Client: Which surface of the target does this antibody Fv cover?

Consultant: An acid-rich face of helices and loops, dotted with hydrophobic side chains, on a DUF7716 domain-containing protein from Filifactor alocis. The complexes are models, and every binding outcome is a prediction drawn from them.

Client: Here is the target: MQKNVKCTVEDIINEIKAIYLNGGEEALYQEDDWHIYEMGDEERLLTTVCCVTAPPDFDEETGEEIIPEFALEHGMRASILPEIFQDVIINVLEQKRDAANEEILRALNYYMKNDTFLSI

And the starting Fv: VH: QVQLVQSGAEVKKPGASVKLSCKASGFTNGPYYTSWVRQAPGQGLEWMGEIRLPLGRTNYAQKFQGRVTITADTSTSTAYMELSSLRSEDTAVYYCARRDLGSSSSFPEDYSRLLHSWGQGTLVTVSS VL: DIQMTQSPSSLSASVGDKVTITCHASQGIRHYLAWYQQKPGKAPKPLIYAAFFLASGVPSRFSGGGSGADYTLTISSLQPEDFATYYCQQQTRSTATFGQGTKVEIK

Predicted complex (target, then binder):
Amino acid sequence: MQKNVKCTVEDIINEIKAIYLNGGEEALYQEDDWHIYEMGDEERLLTTVCCVTAPPDFDEETGEEIIPEFALEHGMRASILPEIFQDVIINVLEQKRDAANEEILRALNYYMKNDTFLSI
Amino acid sequence: QVQLVQSGAEVKKPGASVKLSCKASGFTNGPYYTSWVRQAPGQGLEWMGEIRLPLGRTNYAQKFQGRVTITADTSTSTAYMELSSLRSEDTAVYYCARRDLGSSSSFPEDYSRLLHSWGQGTLVTVSS
Amino acid sequence: DIQMTQSPSSLSASVGDKVTITCHASQGIRHYLAWYQQKPGKAPKPLIYAAFFLASGVPSRFSGGGSGADYTLTISSLQPEDFATYYCQQQTRSTATFGQGTKVEIK
């Protein structure tokens, strides 16, 4: 995934879908060196502006997460964990191979509220 | 709290296989890992592999690739580890352990890869 | 494979001593480091996660630190129940590795 550039939640969904559909879970699980940050404090939309970064570091004195500079400069907050993002997309596609990105987004937001997968 | 209860001790001969079980109770509904870690007498901990559930993705330490198989039955909340072609060096206590991916909450544990809960261990003795 | 090397392999200390255990990774692992305590005949118990944070129920005399490839576990004032073996563990990618362990013994 391209790091430290603005994109949308839909762009990230499409990237994960492409990796999964071309190389399966094996290919997708090799993508383990990234985190997602997003703008806003409301429930994310396909158009929500976000970025992909390297995983965050922690402040050695306070133990608090250090938001990567690109995300901080653009007023972004931590988004969905990569493993959760991946697993939700895989779960949706295993239920409905041709699921629309709106259905995937609904499942992502459902997981973030309910700590479980949405049945489609 | 998640509780992990493992199957009982096993005695095996070289060349055999062993299949151990790990039953979870008090589980969460989200994605989680069940990991297997062994410890030979007087030695340190050795990570063997894990399964990410409910989807079933496995990761194995290179040392055990080809000899270890980790599976699960989600309907019974039970994970299994099978080790084939046993040797005397495989004599050890085998632990299962669990790490949860967590939820939308801001727990730092979601970033830690911590084995939160451990089973009691299962002794496997491999002798001629 | 990321190799984890703990130092020292063992140490002798008295109640009240400050103890520091180090863990060196063969490459950078960021904050994907945990510490465990194990007593004889028992499963390991979580102590520290994400290099810095205390696991549930762990006394505040335990602390973690470090960055990149070099990490520490510190016990500020050793108590009788702290005599045990301590392990670091990394899982930066899909596989995990433990350090070889550090045995803390009574002097």
């Amino acid at each position: 995934m391209q790091k430290n550039v603005k994109c949308t939640v839909e762009d990230i969904i499409n990237e994960i879908k492409a990796i999964y559909l071309n190389g399966g879970e094996e290919a997708l699980y090799q993508e383990d060196d990234w985190h997602i940050y997003e703008m806003g404090d409301e429930e994310r939309l396909l158009t929500t502006v976000c970025c992909v970064t390297a995983p965050p570091d922690f402040d050695e004195e306070t133990g608090e997460e250090i938001i990567p500079e690109f995300a901080l400069e653009h007023g972004m907050r931590a988004s969905i964990l990569p493993e959760i993002f991946q697993d939700v997309i895989i779960n949706v596609l295993e239920q409905k191979r041709d699921a629309a990105n709106e259905e995937i987004l609904r499942a992502l937001n459902y997981y973030m509220k309910n700590d479980t997968f949405l049945s489609i | 709290q998640v509780q992990l209860v493992q199957s009982g001790a096993e005695v095996k001969k070289p060349g055999a296989s062993v299949k151990l079980s790990c039953k979870a109770s008090g589980f969460t509904n989200g994605p989680y890992y069940t990991s297997w870690v062994r410890q030979a007498p007087g030695q340190g901990l050795e990570w063997m592999g894990e399964i990410r559930l409910p989807l079933g993705r496995t990761n194995y330490a290179q040392k055990f690739q080809g000899r270890v198989t980790i599976t699960a039955d989600t309907s019974t909340s039970t994970a299994y580890m099978e080790l084939s072609s046993l040797r005397s060096e495989d004599t050890a206590v085998y632990y299962c352990a669990r790490r949860d991916l967590g939820s939308s909450s801001s727990f730092p544990e979601d970033y830690s890869r911590l084995l939160h809960s451990w089973g009691q261990g299962t002794l496997v003795t491999v002798s001629s | 494979d990321i190799q984890m090397t703990q130092s020292p392999s063992s140490l002798s200390a008295s109640v009240g001593d400050k103890v520091t255990i180090t863990c060196h990774a063969s490459q950078g692992i960021r904050h994907y480091l945990a510490w465990y305590q194990q007593k004889p005949g028992k499963a390991p118990k979580p102590l520290i996660y994400a290099a810095f944070f205390l696991a549930s129920g762990v006394p505040s005399r335990f602390s973690g630190g470090g960055s990149g490839a070099d990490y520490t576990l510190t016990i500020s004032s050793l108590q009788p129940e702290d005599f045990a073996t301590y392990y670091c563990q990394q899982q930066t990618r899909s596989t995990a590795t433990f350090g070889q362990g550090t045995k803390v013994e009574i002097k």

Consultant: H: and L: mark the binder's heavy and light chains, each numbered sequentially; unprefixed residues are the target's. The template is the best design so far, initially this Fv.

Client: What happens with H:L55E, H:R57G and L:F52N?

Consultant: The candidate ranks worse. In the template, H:Leu55 rests against Asp87 and Ile90, H:Arg57 against Tyr29, and L:Phe52 against Phe58 and Glu60. Losing that packing and adding an acid near Asp87 could be costly, but the candidate's pose is too uncertain to tell.

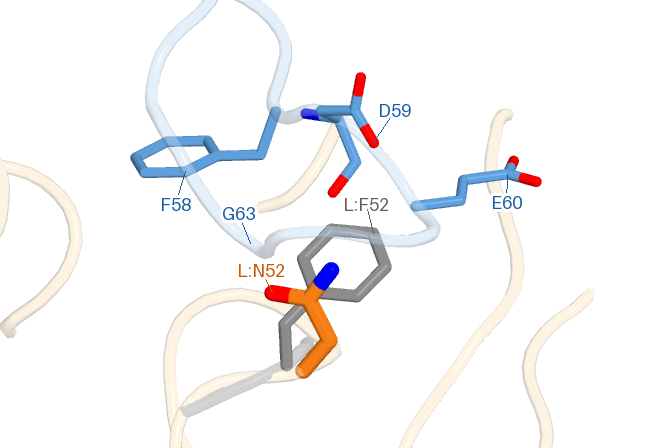
L:F52N, laid onto the template's pose, near Phe58 and Glu60, with the old side chain gray, the new orange and target residues blue. Dashes in these pictures mark polar contacts in a single prediction; only those that persist from model to model count as bonds in the text.

Client: And H:N29I with L:S94I?

Consultant: It ranks about level, so the template stays. Both positions previously only graze the target. H:Ile29 now meets Asp115 and L:Ile94 meets Tyr29, while H:Ser103 loses its packing against Asp115, perhaps offsetting them.

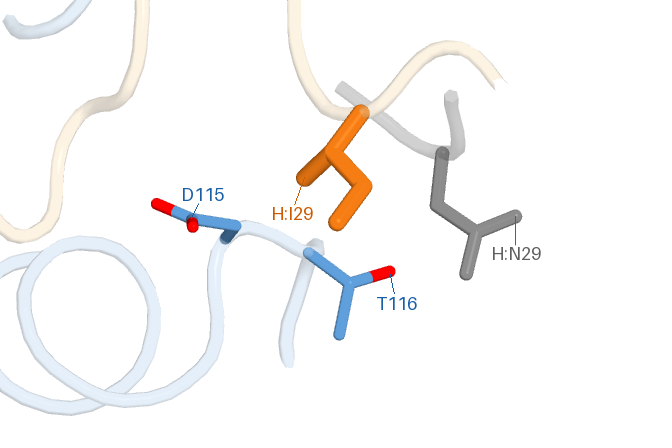
H:N29I beside Asp115 and Thr116.

Client: How about H:P31I, H:G102T and L:S94R?

Consultant: Together they are predicted to strengthen binding greatly, and become the template. In CDR-H1, H:Ile31 keeps proline's contacts with Tyr111 and Phe117, adds Ile84 and Asp87, and forms a backbone hydrogen bond to Tyr111, plausibly using the NH that proline lacks. In CDR-L3, L:Arg94 forms a salt bridge with Asp32 and hydrogen-bonds to Tyr29's backbone. H:Thr102, like the glycine, makes only glancing contact. No single mutation can be credited.

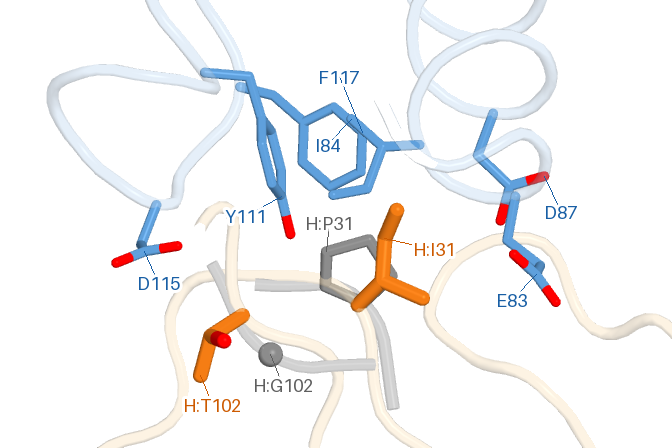
H:P31I and H:G102T near Ile84, Asp87, Tyr111 and Phe117.

Client: What of H:I31W with L:R94Y?

Consultant: That ranks far lower. H:Trp31 touches the same patch plus Glu83, but without the backbone bond to Tyr111. L:Tyr94 still lies against Tyr29 but gives up arginine's salt bridge and hydrogen bond. H:Ser103 loses two hydrogen bonds too. The rings seem poor substitutes for those polar links.

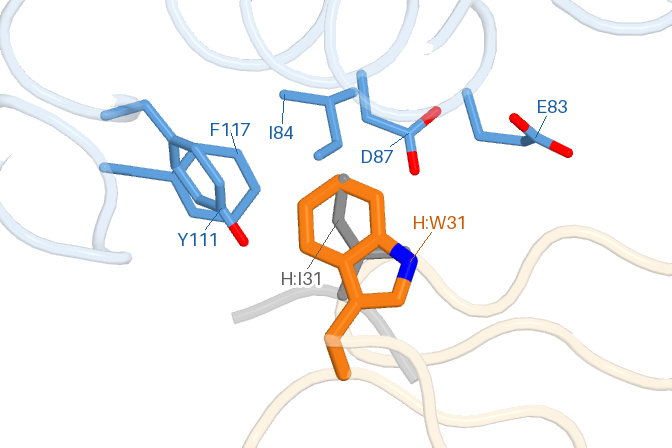
H:I31W among Glu83, Ile84, Tyr111 and Phe117.

Client: Suppose we take H:I31S, H:L55M and H:Y111K.

Consultant: These are expected to hurt. H:Ser31 hydrogen-bonds to Asp87 but gives up isoleucine's packing. H:Met55 keeps leucine's partners and adds Tyr29. H:Lys111 trades contact with His35 and Phe58 for a salt bridge to Glu65. The new polar pairs probably fail to repay the lost hydrophobic contact.

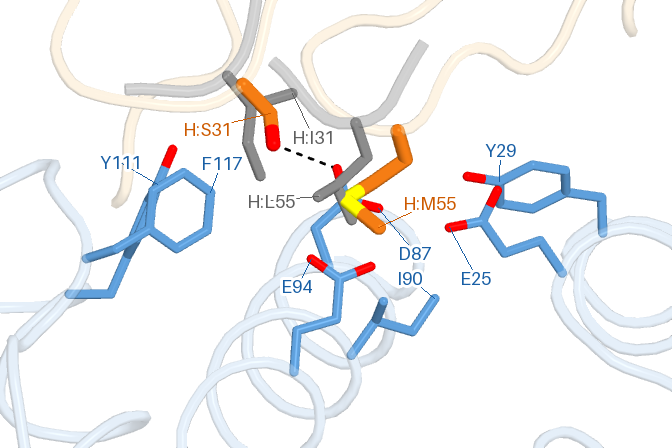
H:I31S and H:L55M near Tyr29, Asp87, Ile90 and Tyr111.

Client: Where do H:G30D and H:P108A land?

Consultant: They rank higher, and both join the template. Where glycine only skims the target, H:Asp30 bonds backbone to backbone with Asp115, lies along Thr116 and Phe117, and hydrogen-bonds to Phe117's backbone, a natural partner for a carboxylate. In CDR-H3, H:Ala108 settles against Phe58, Glu64 and Glu65, where proline makes little contact. Either mutation could contribute.

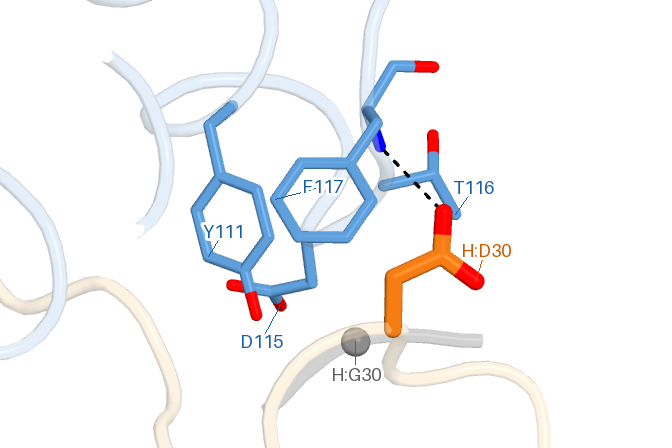
H:G30D alongside Asp115, Thr116 and Phe117.

Client: What about H:L101E and H:S106T?

Consultant: Binding is predicted to weaken sharply. H:Leu101 in CDR-H3 nestles against Glu83 and Ile84. Glutamate keeps the Ile84 contact and the backbone bond to Tyr111, but puts negative charge beside Glu83, so repulsion is the likely problem. Position H:106 goes from marginal contact to nothing steady.

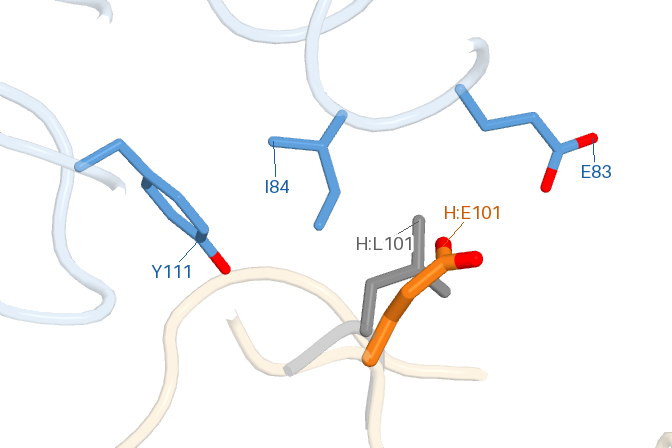
H:L101E next to Glu83, Ile84 and Tyr111.

Client: And H:D30A, H:I31V and H:S103T?

Consultant: The candidate ranks worse. H:Ala30 loses aspartate's hydrogen bonds, and the shorter H:Val31 no longer reaches Ile84. H:Thr103 keeps serine's bonds to Asp115 but drops the one to Met112's backbone. Several small losses may be adding up.

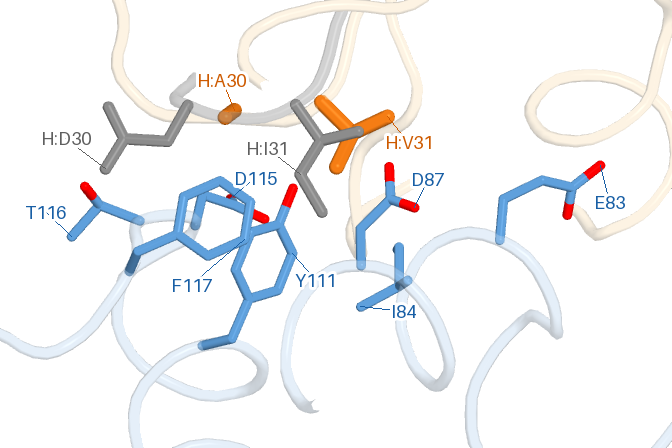
H:I31V and H:D30A near Ile84, Tyr111, Asp115 and Phe117.

Client: How do H:I31S, L:H31K and L:F52L fare?

Consultant: They rank lower. H:Ser31 again lets go of Ile84 and Phe117. L:Lys31 exchanges histidine's Phe58 contact for salt bridges with Asp57 and Glu60, while L:Leu52 touches Glu60 instead of Thr62 and Gly63. Exposed charge pairs compete with water, which may limit their value here.

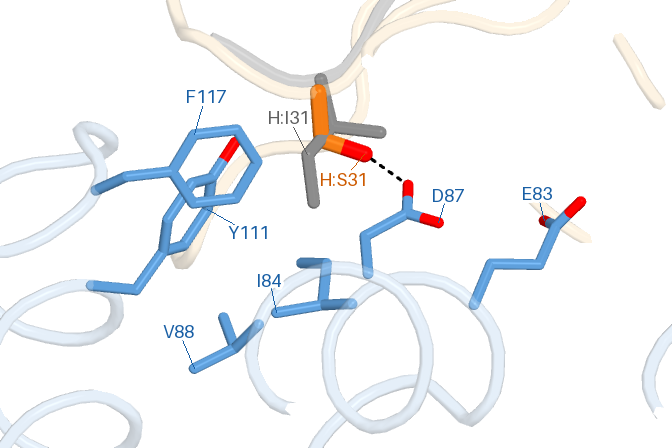
H:I31S facing Ile84, Asp87, Tyr111 and Phe117.

Client: What do H:R52K and H:Y111L do?

Consultant: The pair is expected to help and is carried forward. In CDR-H2, arginine forms a salt bridge with Asp87 alone, whereas H:Lys52 pairs with both Glu83 and Asp87. H:Tyr111 has no stable contact in the outgoing template, but H:Leu111 tucks against His35, Pro55, Pro56 and Phe58, a good setting for a compact hydrophobe. H:Tyr33 also gains a hydrogen bond to Glu83. The two mutations' shares can't be separated.

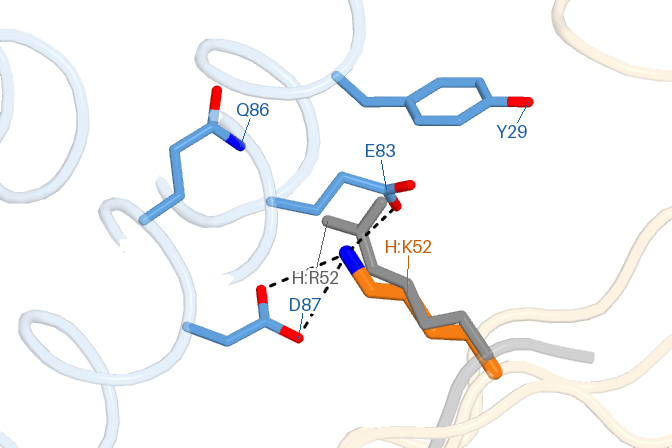
H:R52K near Tyr29, Glu83 and Asp87.

Client: What about H:D30G with H:S106Y?

Consultant: That is predicted to weaken binding. Returning to glycine removes the hydrogen bonds to Asp115 and Phe117, while H:Tyr106 finds no lasting partner where serine brushes Leu81. This supports a role for H:Asp30, though H:Phe107 and H:Leu111 also shed contacts.

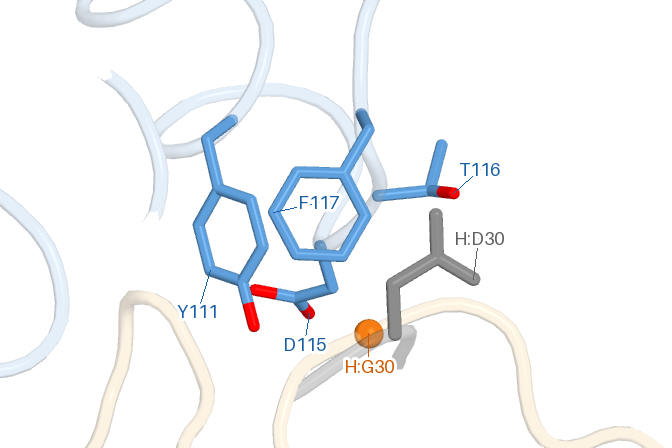
H:D30G by Asp115, Thr116 and Phe117.

Client: And H:N59Q plus H:L101P?

Consultant: They are expected to hurt. The longer H:Gln59 loses asparagine's hydrogen bond to Tyr29. H:Pro101 still contacts Glu83 and Ile84 but loses the backbone bond to Tyr111, presumably for lack of an NH. The salt bridges from H:Lys52 and H:Arg113 to Glu83 also disappear.

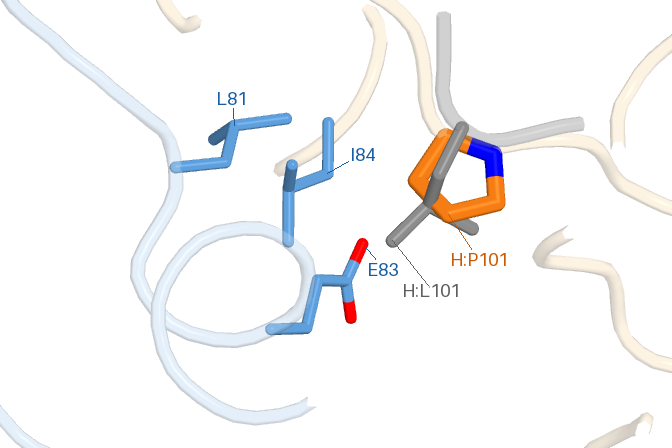
H:L101P beside Leu81, Glu83 and Ile84.

Client: How does a candidate with H:F107V, L:F53Y and L:R93L compare?

Consultant: Its rank is essentially unchanged, and the template stands. H:Val107 gives up the ring's contacts with Tyr37, Ala78, Ser79 and Leu81, and L:Leu93 loses the Asp32 salt bridge. L:Tyr53 keeps phenylalanine's packing and adds hydrogen bonds to the backbone of Gly63 and Glu65. Gains and losses may cancel.

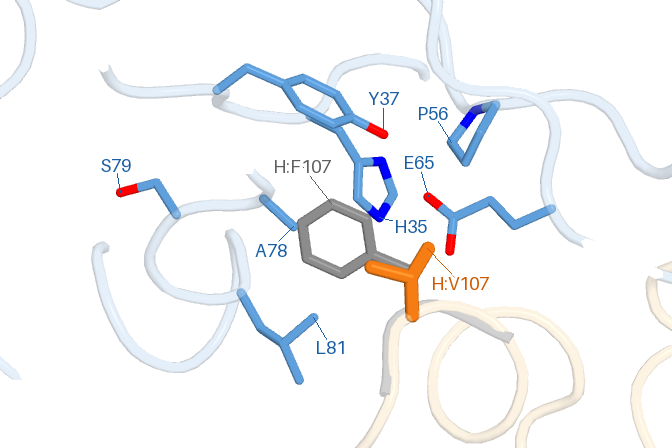
H:F107V amid His35, Tyr37, Pro56 and Leu81.

Client: What comes of H:I31F with L:R30K?

Consultant: It ranks worse. H:Phe31 retains isoleucine's contacts and adds Glu83, yet H:Lys52 and H:Arg113 lose their bridges to that acid, possibly through crowding. In CDR-L1, L:Arg30 pairs with Asp57 and bonds to the backbone of Pro55 and Pro56. Lysine, with fewer hydrogen-bond donors, holds none of these.

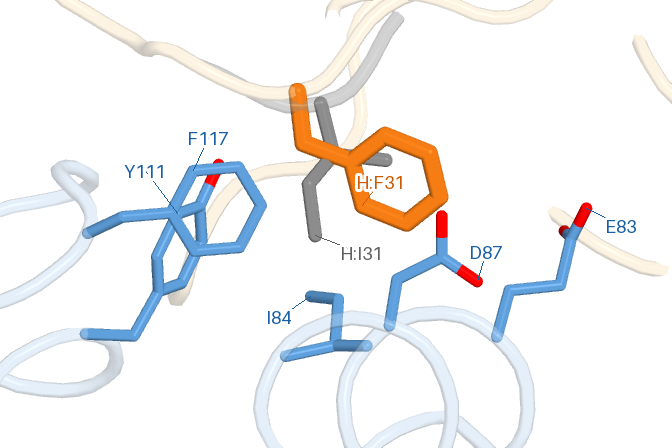
H:I31F among Glu83, Ile84, Tyr111 and Phe117.

Client: And H:Y33R, L:Y32W and L:R93L?

Consultant: Predicted binding weakens. H:Arg33 replaces tyrosine's packing and hydrogen bond at Glu83 with a salt bridge, but H:Arg113 loses its own, perhaps through competition. L:Trp32 contacts Pro55 and Phe58 without tyrosine's bond to Pro56's backbone. L:Leu93 again forfeits the Asp32 bridge.

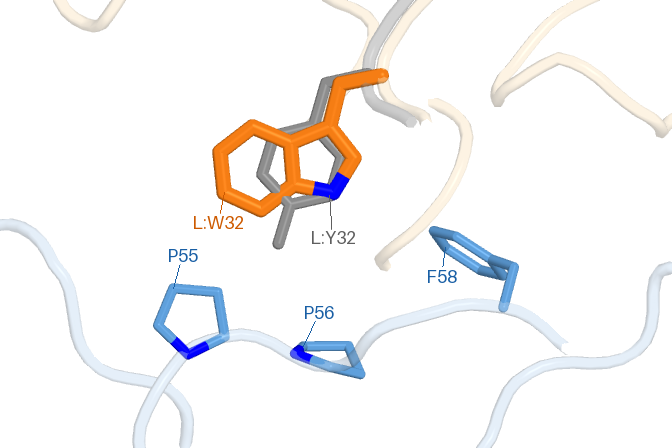
L:Y32W near Pro55, Pro56 and Phe58.

Client: Which design is best overall?

Consultant: The template carrying H:G30D, H:P31I, H:R52K, H:G102T, H:P108A, H:Y111L and L:S94R. It ranks far above the start, with a confidently predicted interface.

Its sequence is: VH: QVQLVQSGAEVKKPGASVKLSCKASGFTNDIYYTSWVRQAPGQGLEWMGEIKLPLGRTNYAQKFQGRVTITADTSTSTAYMELSSLRSEDTAVYYCARRDLTSSSSFAEDLSRLLHSWGQGTLVTVSS VL: DIQMTQSPSSLSASVGDKVTITCHASQGIRHYLAWYQQKPGKAPKPLIYAAFFLASGVPSRFSGGGSGADYTLTISSLQPEDFATYYCQQQTRRTATFGQGTKVEIK

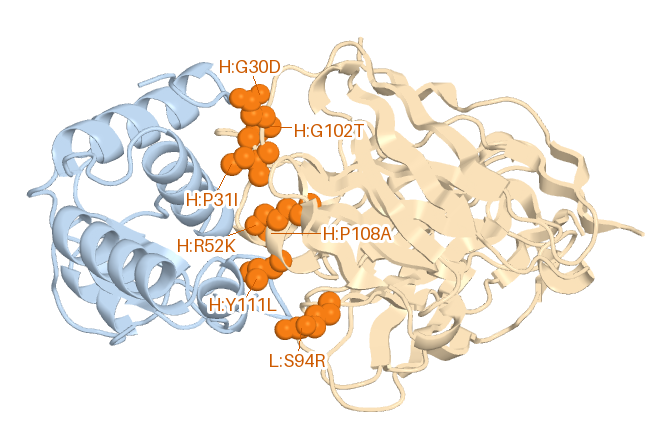
The final complex, with the target pale blue, the binder pale orange and side chains that differ from the start as orange spheres.

Client: So what does this target want from a binder?

Consultant: Every candidate combines mutations, so individual preferences are inferences. The predictions favor a medium-sized hydrophobe, H:Ile31, against Ile84, Tyr111 and Phe117, with H:Asp30 and H:Ser103 hydrogen-bonding around Asp115. They favor leucine at H:101 against Ile84, and at H:111 against Pro55, Pro56 and Phe58. The acids suit well-placed positive charges: H:Lys52 at Glu83 and Asp87, H:Arg113 at Glu83, and L:Arg30 at Asp57. L:Arg94 comes with the largest gain, although in the final model it only contacts Tyr29 and L:Arg93 pairs with Asp32.

The predictions argue against a new acid beside Glu83, smaller or aromatic residues at H:31, proline where the backbone bonds to Tyr111, and giving up close packing for an extra salt bridge.